# A nanobody against the PH domain of a sterol 3-beta-glucosyltransferase

A phenylalanine closes the sequence of this target, the PH domain of sterol 3-beta-glucosyltransferase from Leptosphaeria maculans. It lies just beyond a helix which, with the neighbouring strands, formed the site for a 119-residue nanobody. All structures and outcomes here are computed predictions, untested by experiment.

Target sequence: DVSKTGYLSKRGRSKHNRYWFILRGDVLAYYTNPAELYFPRNRINLQYAISAEVLEPKRKGDEETSFVVTTDERTYQFKADSVASAREWVKSIQKVIF

Starting nanobody: QVQLQESGGGLVQAGGSLRLSCAASGTTLSNAIMGWYRQAPGKQREWVAGIIIDDITYYADFVKGRFTISRDNAKNTVFLQMNSLKPEDTAVYYCNRPGLYRNRGYDPWGKGTQVTVSS

The two are predicted to dock like this:
């Protein structure tokens, strides 16, 4: 049961990469191309998620478009296209954590 | 230094009401997951209620509409209104912000506030 889809930029080792994300149940899967949904690039299992929160920007005046998801093993950072989108992603993921 | 302080507990007869408070310092609660938990003697700590962004709330089945979690972001405080209290609600009640620290396993727990419901 898909609860949310959309593009997000996910922080990798040296840069952010833009992927198509699908939140289905407690799994956040992502794809390089929304036309190829049979084999995701990877999955994030939210059953181990502890929190999701909008990040405060580092510079005065910057928008709160980034958010973080914390699991017991690592932290994932994402950037949405807007403040509203970031808040909606955080809300959707927080609902899964509950 | 982040601190969560529970208050508002006490002794009450069955059927009575209490309102617990969780005041935060050193952190903001406005878009965080916050939860109330309880622990009775000899039992494991169990989740009672949660609140997430936009004040969406969730409850354990055993509260059955008797408890209400809420948040006042201006006061940086989370509340638990407990109505129709039963003796089995007797426990120390804790608030917690899961994931506040990136340390393995858990956030620090406060001392809690004792709720005792007499029959």
């Amino acid at each position: 049961d898909v609860s949310k889809t959309g593009y997000l930029s996910k922080r990798g080792r040296s840069k952010h990469n833009r992927y198509w994300f699908i939140l289905r149940g407690d799994v956040l899967a992502y794809y390089t191309n929304p036309a190829e949904l049979y084999f995701p690039r990877n999955r994030i299992n939210l059953q181990y998620a502890i929190s999701a929160e909008v990040l405060e920007p580092k510079r005065k005046g910057d928008e709160e478009t980034s958010f973080v998801v914390t699991t017991d093993e690592r932290t994932y950072q994402f950037k949405a296209d807007s403040v509203a989108s970031a808040r909606e992603w955080v809300k959707s993921i927080q609902k899964v954590i509950f | 230094q982040v601190q969560l302080q529970e208050s508002g507990g006490g002794l009450v007869q069955a059927g009575g009401s209490l309102r617990l408070s969780c005041a935060a310092s050193g952190t903001t609660l406005s878009n965080a997951i916050m939860g109330w938990y309880r622990q009775a003697p000899g039992k494991q700590r169990e989740w009672v209620a949660g609140i997430i962004i936009d004040d969406i709330t969730y409850y354990a089945d055993f509260v059955k509409g008797r408890f209400t979690i809420s948040r006042d972001n201006a006061k940086n405080t989370v509340f638990l209104q407990m109505n129709s209290l039963k003796p089995e609600d007797t426990a120390v009640y804790y608030c917690n912000r899961p994931g506040l620290y990136r340390n393995r396993g858990y956030d620090p727990w406060g001392k809690g506030t004792q709720v005792t419901v007499s029959s």

Residues are numbered sequentially along each chain, without an antibody numbering scheme. Initially, the binder's CDR2 lay along the target helix from R87 to K95 and reached F98. CDR1 met target Q94, I97 and F98, while CDR3 reached the strand bearing target E53. Each step mutated the reference, meaning the best design so far.

## Step 1: Y58L

The Y58L variant looked like a worse binder than the reference in the prediction. In CDR2, leucine rested against target F98 as tyrosine had, but probably offered that ring less surface. Binder N31 also lost its backbone hydrogen bond to target Q94.

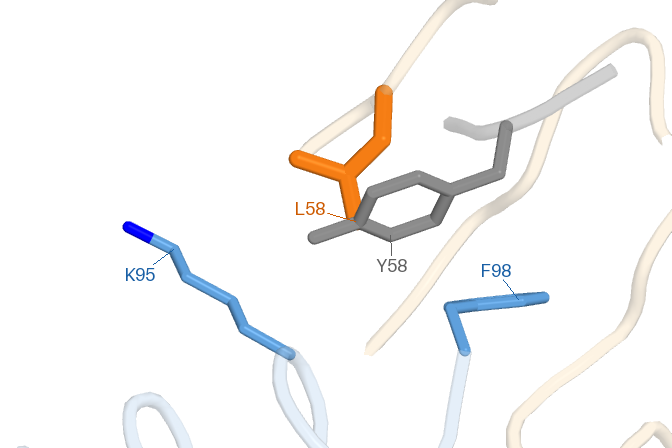
Y58L beside target K95 and F98, with the old side chain gray, the new one orange and target residues blue. Here and below, any dashes link polar atoms that lie close in one sampled model; the text follows the consensus of the predictions, so the two can differ.

## Step 2: I52P/R97S

For I52P/R97S, the computed verdict was a severe impairment. The variant could not be placed reliably on the target. In CDR2, I52 had nestled against target Q94, K95 and F98; in CDR3, R97 had formed a salt bridge with target E53. Proline restricts the backbone and serine has no charge, so either could have been responsible.

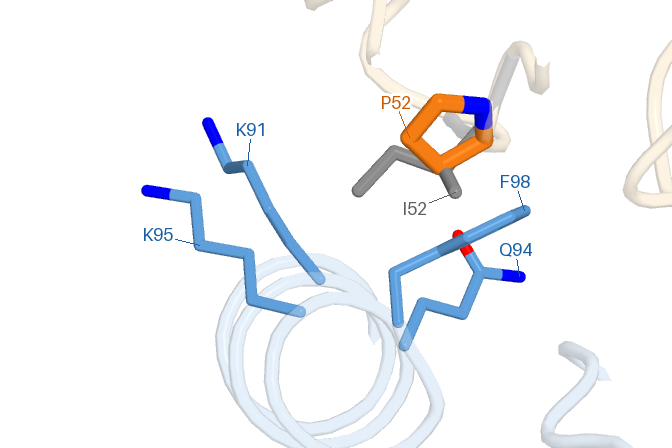
I52P laid onto the earlier pose, with target K91, Q94, K95 and F98.

## Step 3: Y58R

With Y58R, the binder was predicted to bind more tightly. Arginine kept the contact with target F98 and added a hydrogen bond to its backbone. A long stem ending in hydrogen-bond donors can serve both roles, which apparently outweighed binder I33 losing touch with F98. Y58R was carried forward.

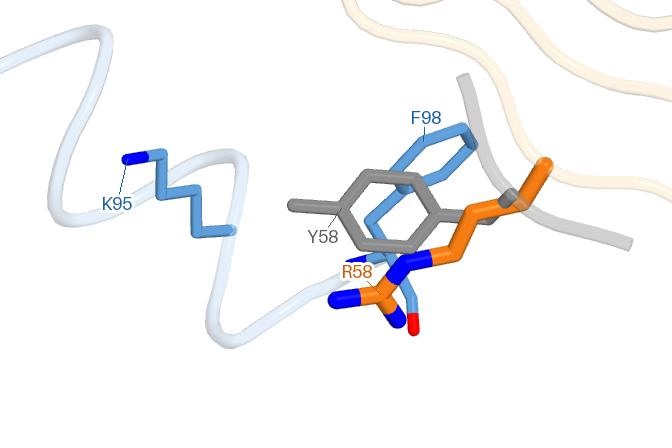
Y58R beside target K95 and F98.

## Step 4: G50V/D54Q

Assessed next, G50V/D54Q fell far below the reference in the model. No dependable pose emerged. Of these CDR2 residues, G50 had only grazed target F98, whereas D54 had formed salt bridges with target R87 and K91, despite the like charge of nearby E88. Glutamine gave up that charge pairing and valine may have crowded the interface, but their effects could not be separated.

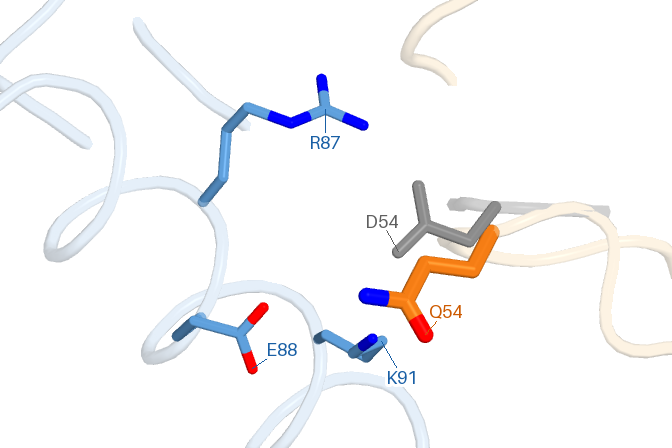
D54Q laid onto the earlier pose, with target R87, E88 and K91.

## Step 5: R97Y

The R97Y variant emerged as a better predicted binder than the reference. The salt bridge to target E53 gave way to a tyrosine that both hydrogen-bonded to the glutamate and lay against it. Binder Y101 also gained contact with target I50. The closer fit of CDR3 to the strand seemed worth more than the charge pair, and R97Y joined Y58R in the reference.

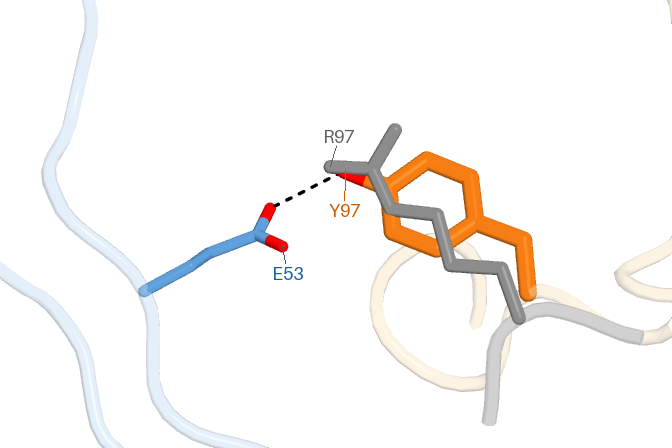
R97Y beside target E53.

## Step 6: P98E

P98E brought a large predicted impairment. The binder's CDR3 proline had only brushed target I50 and S51. Glutamate reached target F98 instead, in a shifted pose that separated binder Y97 from target E53 and binder Y101 from target I50. Proline's rigid ring may have been holding the loop in shape.

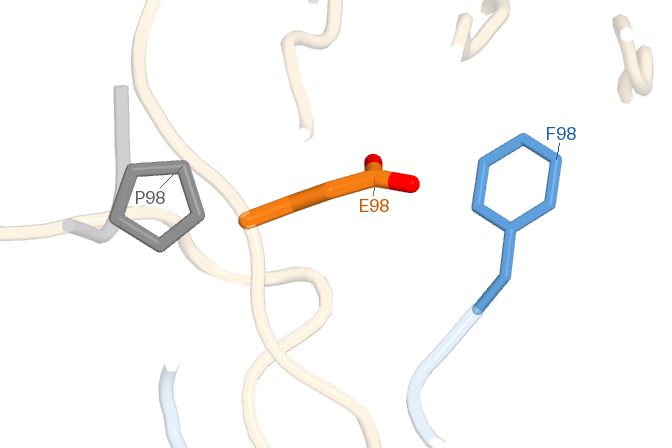
P98E near target F98, with the old binder laid onto the new pose.

## Step 7: I52V

With I52V, modelled binding became much weaker. Valine, one carbon smaller, still touched target F98 but no longer reached Q94 or K95, and binder D54 lost its close packing with target K91. The fit against the helix appeared to tolerate little shortening.

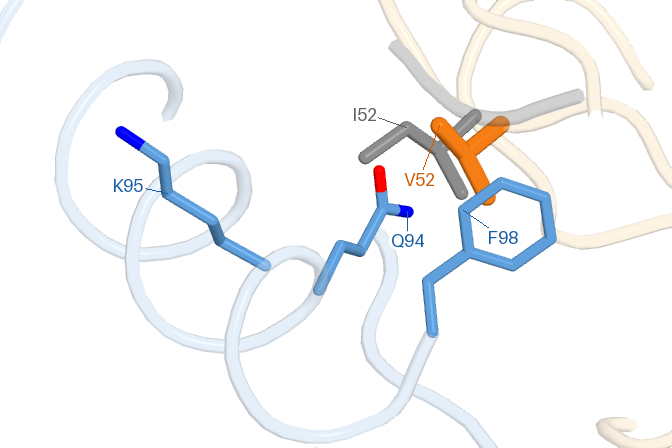
I52V beside target Q94, K95 and F98.

## Step 8: I51R

On assessment, I51R was predicted to underperform the reference badly. Both old and new CDR2 side chains scarcely met target F98, and binder P98 even gained contact with target I50, so the contacts did not explain the loss. This position usually faces a nanobody's core, where a charge would be unwelcome.

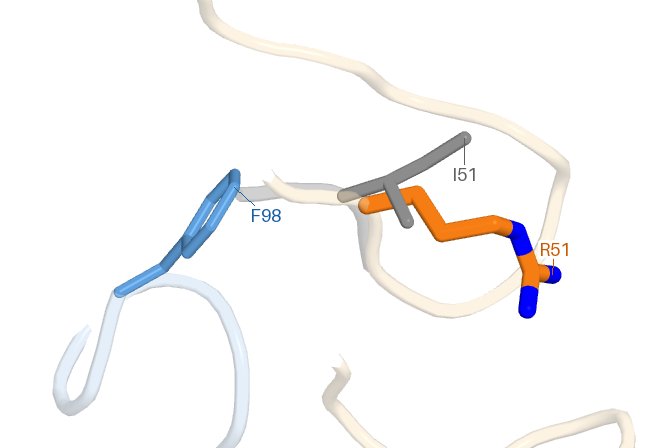
I51R near target F98.

## Step 9: P98T

The P98T variant looked like a far worse binder in the model. Threonine only skimmed target I50, and the pose moved again. Binder Y97 left target E53, and binder Y101 exchanged target I50 for Y48, with binder Y106 taking over at I50. That an uncharged replacement also displaced CDR3 supported a structural role for proline.

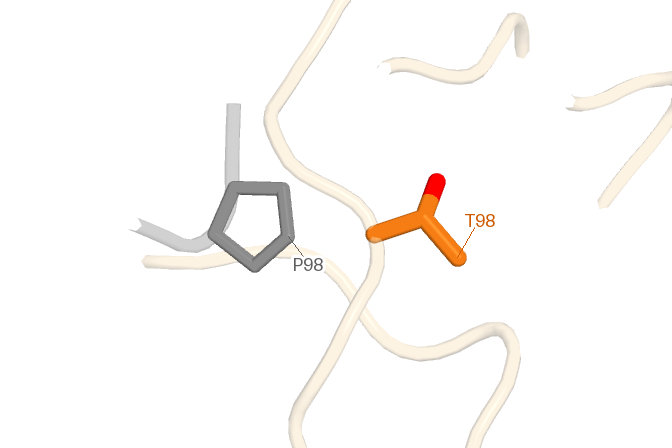
P98T, with the old binder laid onto the new pose and no target residue close enough to draw.

## Step 10: I52M/G99S

For I52M/G99S, the prediction was a heavy impairment. Methionine kept isoleucine's partners and added target K91. In CDR3, serine hydrogen-bonded to target E53, which glycine had hardly touched. Binder Y101, however, lost target I50. The new contacts may have come at a cost in loop geometry, though neither mutation could be singled out.

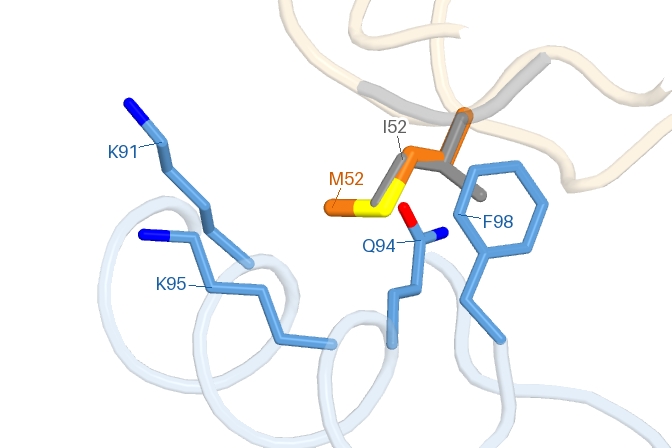
I52M beside target K91, Q94, K95 and F98.

## Step 11: R58F

With R58F, the binder was expected to hold the target far less tightly. Phenylalanine still met target F98, as did binder I33 and framework W47 in this variant, but the hydrogen bond to the F98 backbone disappeared. Extra nonpolar contact apparently could not replace it.

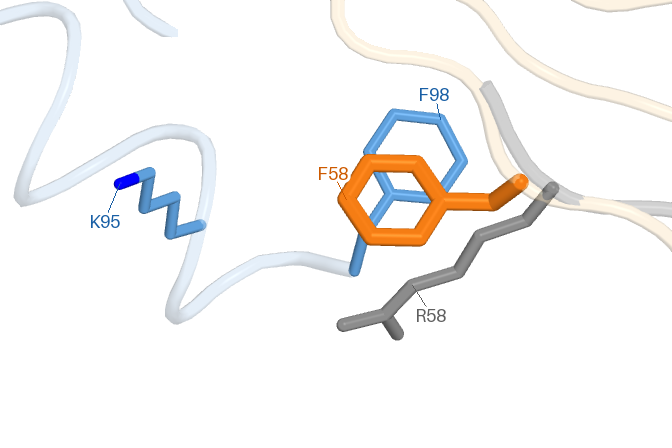
R58F beside target K95 and F98.

## Step 12: R58T/Y101F

When modelled, R58T/Y101F performed far worse than the reference. Threonine touched target F98 without bonding to its backbone. F101, lacking tyrosine's hydroxyl, made no lasting contact where Y101 had met target I50, and binder R102 lost a salt bridge to target E53. Either mutation could have contributed.

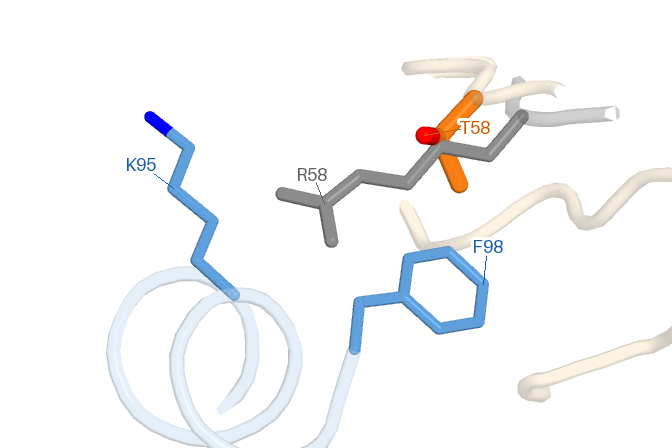
R58T beside target K95 and F98.

## Step 13: P98H

The P98H variant appeared a much poorer binder in the prediction. Histidine made little contact with target I50, and the pose shifted once more. Binder R58 lost its hydrogen bond to target F98, while binder Y97 and Y101 no longer rested on target E53 and I50. Acidic, small polar and aromatic replacements had all disturbed the pose, suggesting that proline's shape was what mattered.

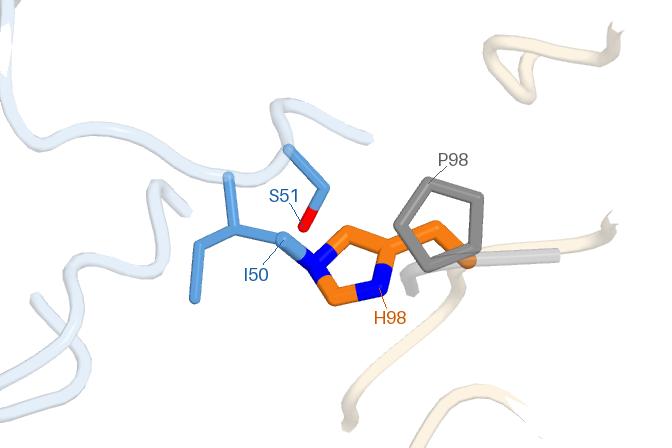
P98H near target I50 and S51.

## Step 14: I53T

I53T produced a severe computed impairment. The model found no convincing placement for it. In CDR2, isoleucine had lain against target R87, K91 and Q94, with a backbone hydrogen bond to Q94. These polar residues have nonpolar stems, which the smaller, more polar threonine probably covered poorly.

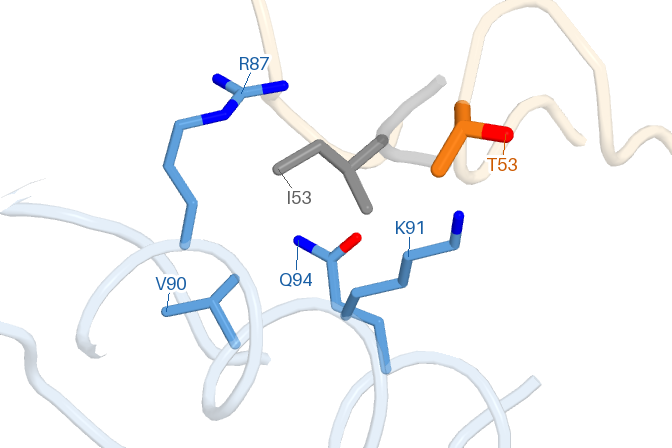
I53T laid onto the earlier pose, with target R87, V90, K91 and Q94.

## Step 15: I33T

With I33T, predicted binding weakened sharply. In CDR1, isoleucine had leaned on target Q94 and I97. Threonine hydrogen-bonded to Q94 and touched target F98 but gave up I97, and binder N31 left target V54 while bonding to R87. The new polar contacts seemed a poor exchange for nonpolar ones.

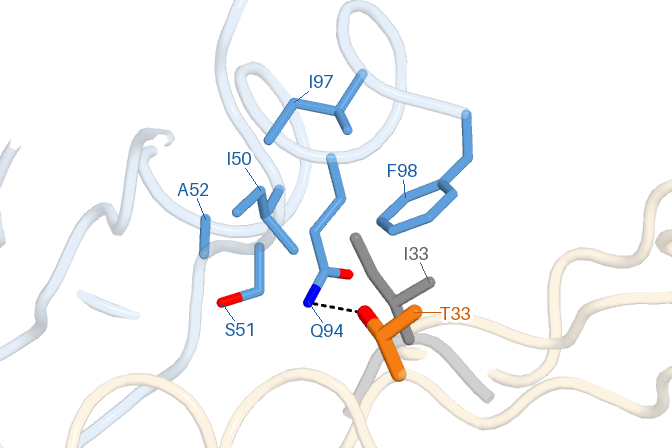
I33T among target I50, S51, A52, Q94, I97 and F98.

## Step 16: G99A/Y101V

In the model, G99A/Y101V performed about like the reference. Alanine, like glycine, stayed at the fringe of target S51 and E53, and valine kept tyrosine's contact with target I50. That contact apparently did not require an aromatic ring. The pair was not retained.

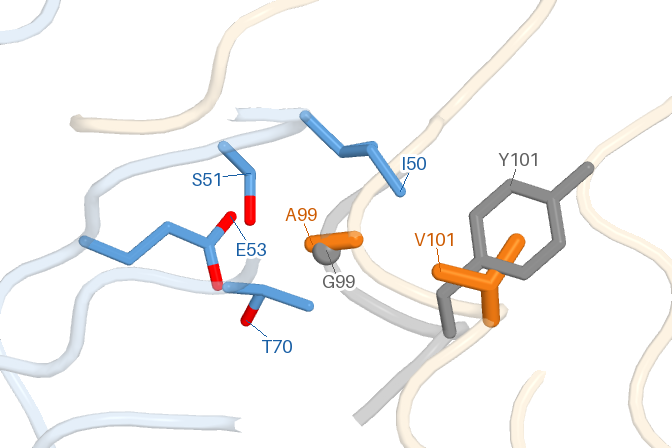
G99A/Y101V beside target I50, S51, E53 and T70.

## Step 17: I33Y

The I33Y variant came out as a worse predicted binder than the reference. Tyrosine met target F98 instead of Q94 and I97, and binder R58 ceased to rest against F98. The broad, rigid ring may have fitted poorly and competed with the arginine.

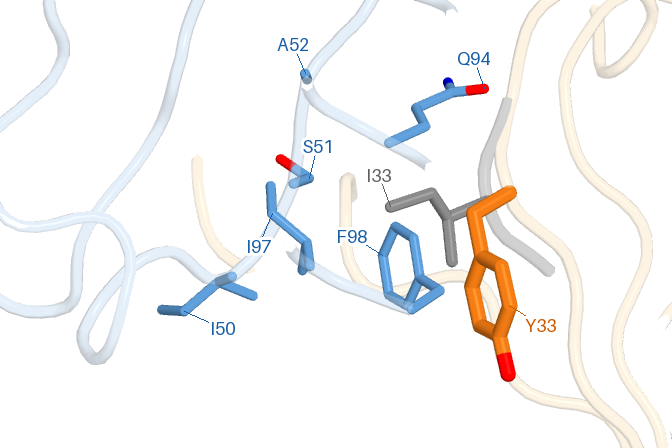
I33Y among target I50, S51, A52, Q94, I97 and F98.

## Step 18: I33M/Y101L

For I33M/Y101L, the computed verdict was an improvement. Methionine kept target Q94 and I97 and extended to S51 and F98, plausibly because its flexible chain could follow the surface between strand and helix. Leucine preserved the contact with target I50, and binder P98 settled against I50 too. Neither mutation was tested alone, so the credit belonged to the pair, which was carried forward.

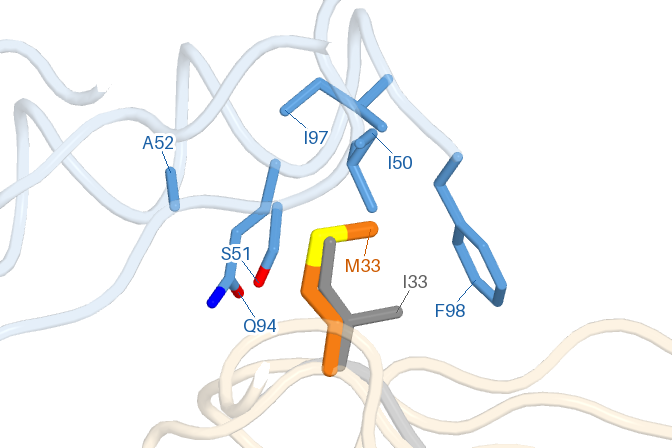
I33M among target I50, S51, A52, Q94, I97 and F98.

## The resulting design

The best design overall was I33M/Y58R/R97Y/Y101L. It was predicted to bind far better than the starting nanobody, with a confidently modelled interface.

Final sequence: QVQLQESGGGLVQAGGSLRLSCAASGTTLSNAMMGWYRQAPGKQREWVAGIIIDDITRYADFVKGRFTISRDNAKNTVFLQMNSLKPEDTAVYYCNYPGLLRNRGYDPWGKGTQVTVSS

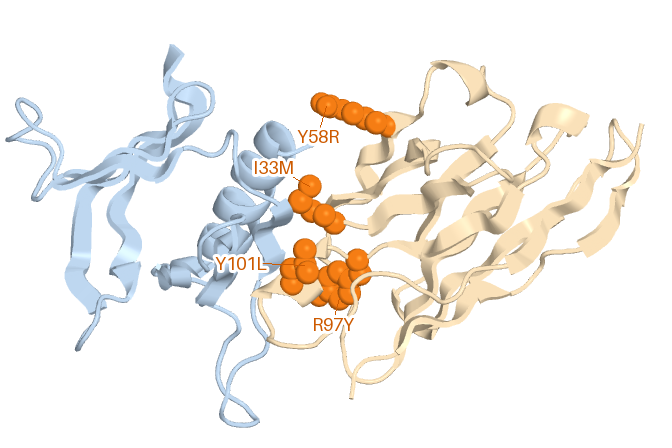
The final complex, with the target pale blue, the binder pale orange and side chains that differ from the start as orange spheres.

## What the target wants

Along the target helix, the predictions favored isoleucines at binder positions 52 and 53 to cover the stems of R87, K91, Q94 and K95. Binder D54 supplied a negative charge for target R87 and K91, although its contribution was never isolated. At target F98, they favored an arginine at binder position 58, which both touched the residue and bonded to its backbone.

On the strand, target E53 was served by binder Y97 and R102, and target I50 by binder P98 and a nonpolar side chain at 101. A flexible, nonpolar methionine at binder position 33, favored together with L101, linked strand and helix.

The predictions argued against smaller side chains at binder positions 52 and 53, arginine at 51, threonine or tyrosine at 33, purely nonpolar residues at 58, and replacing the proline at 98. New hydrogen bonds looked worthwhile when the surrounding nonpolar contacts largely survived.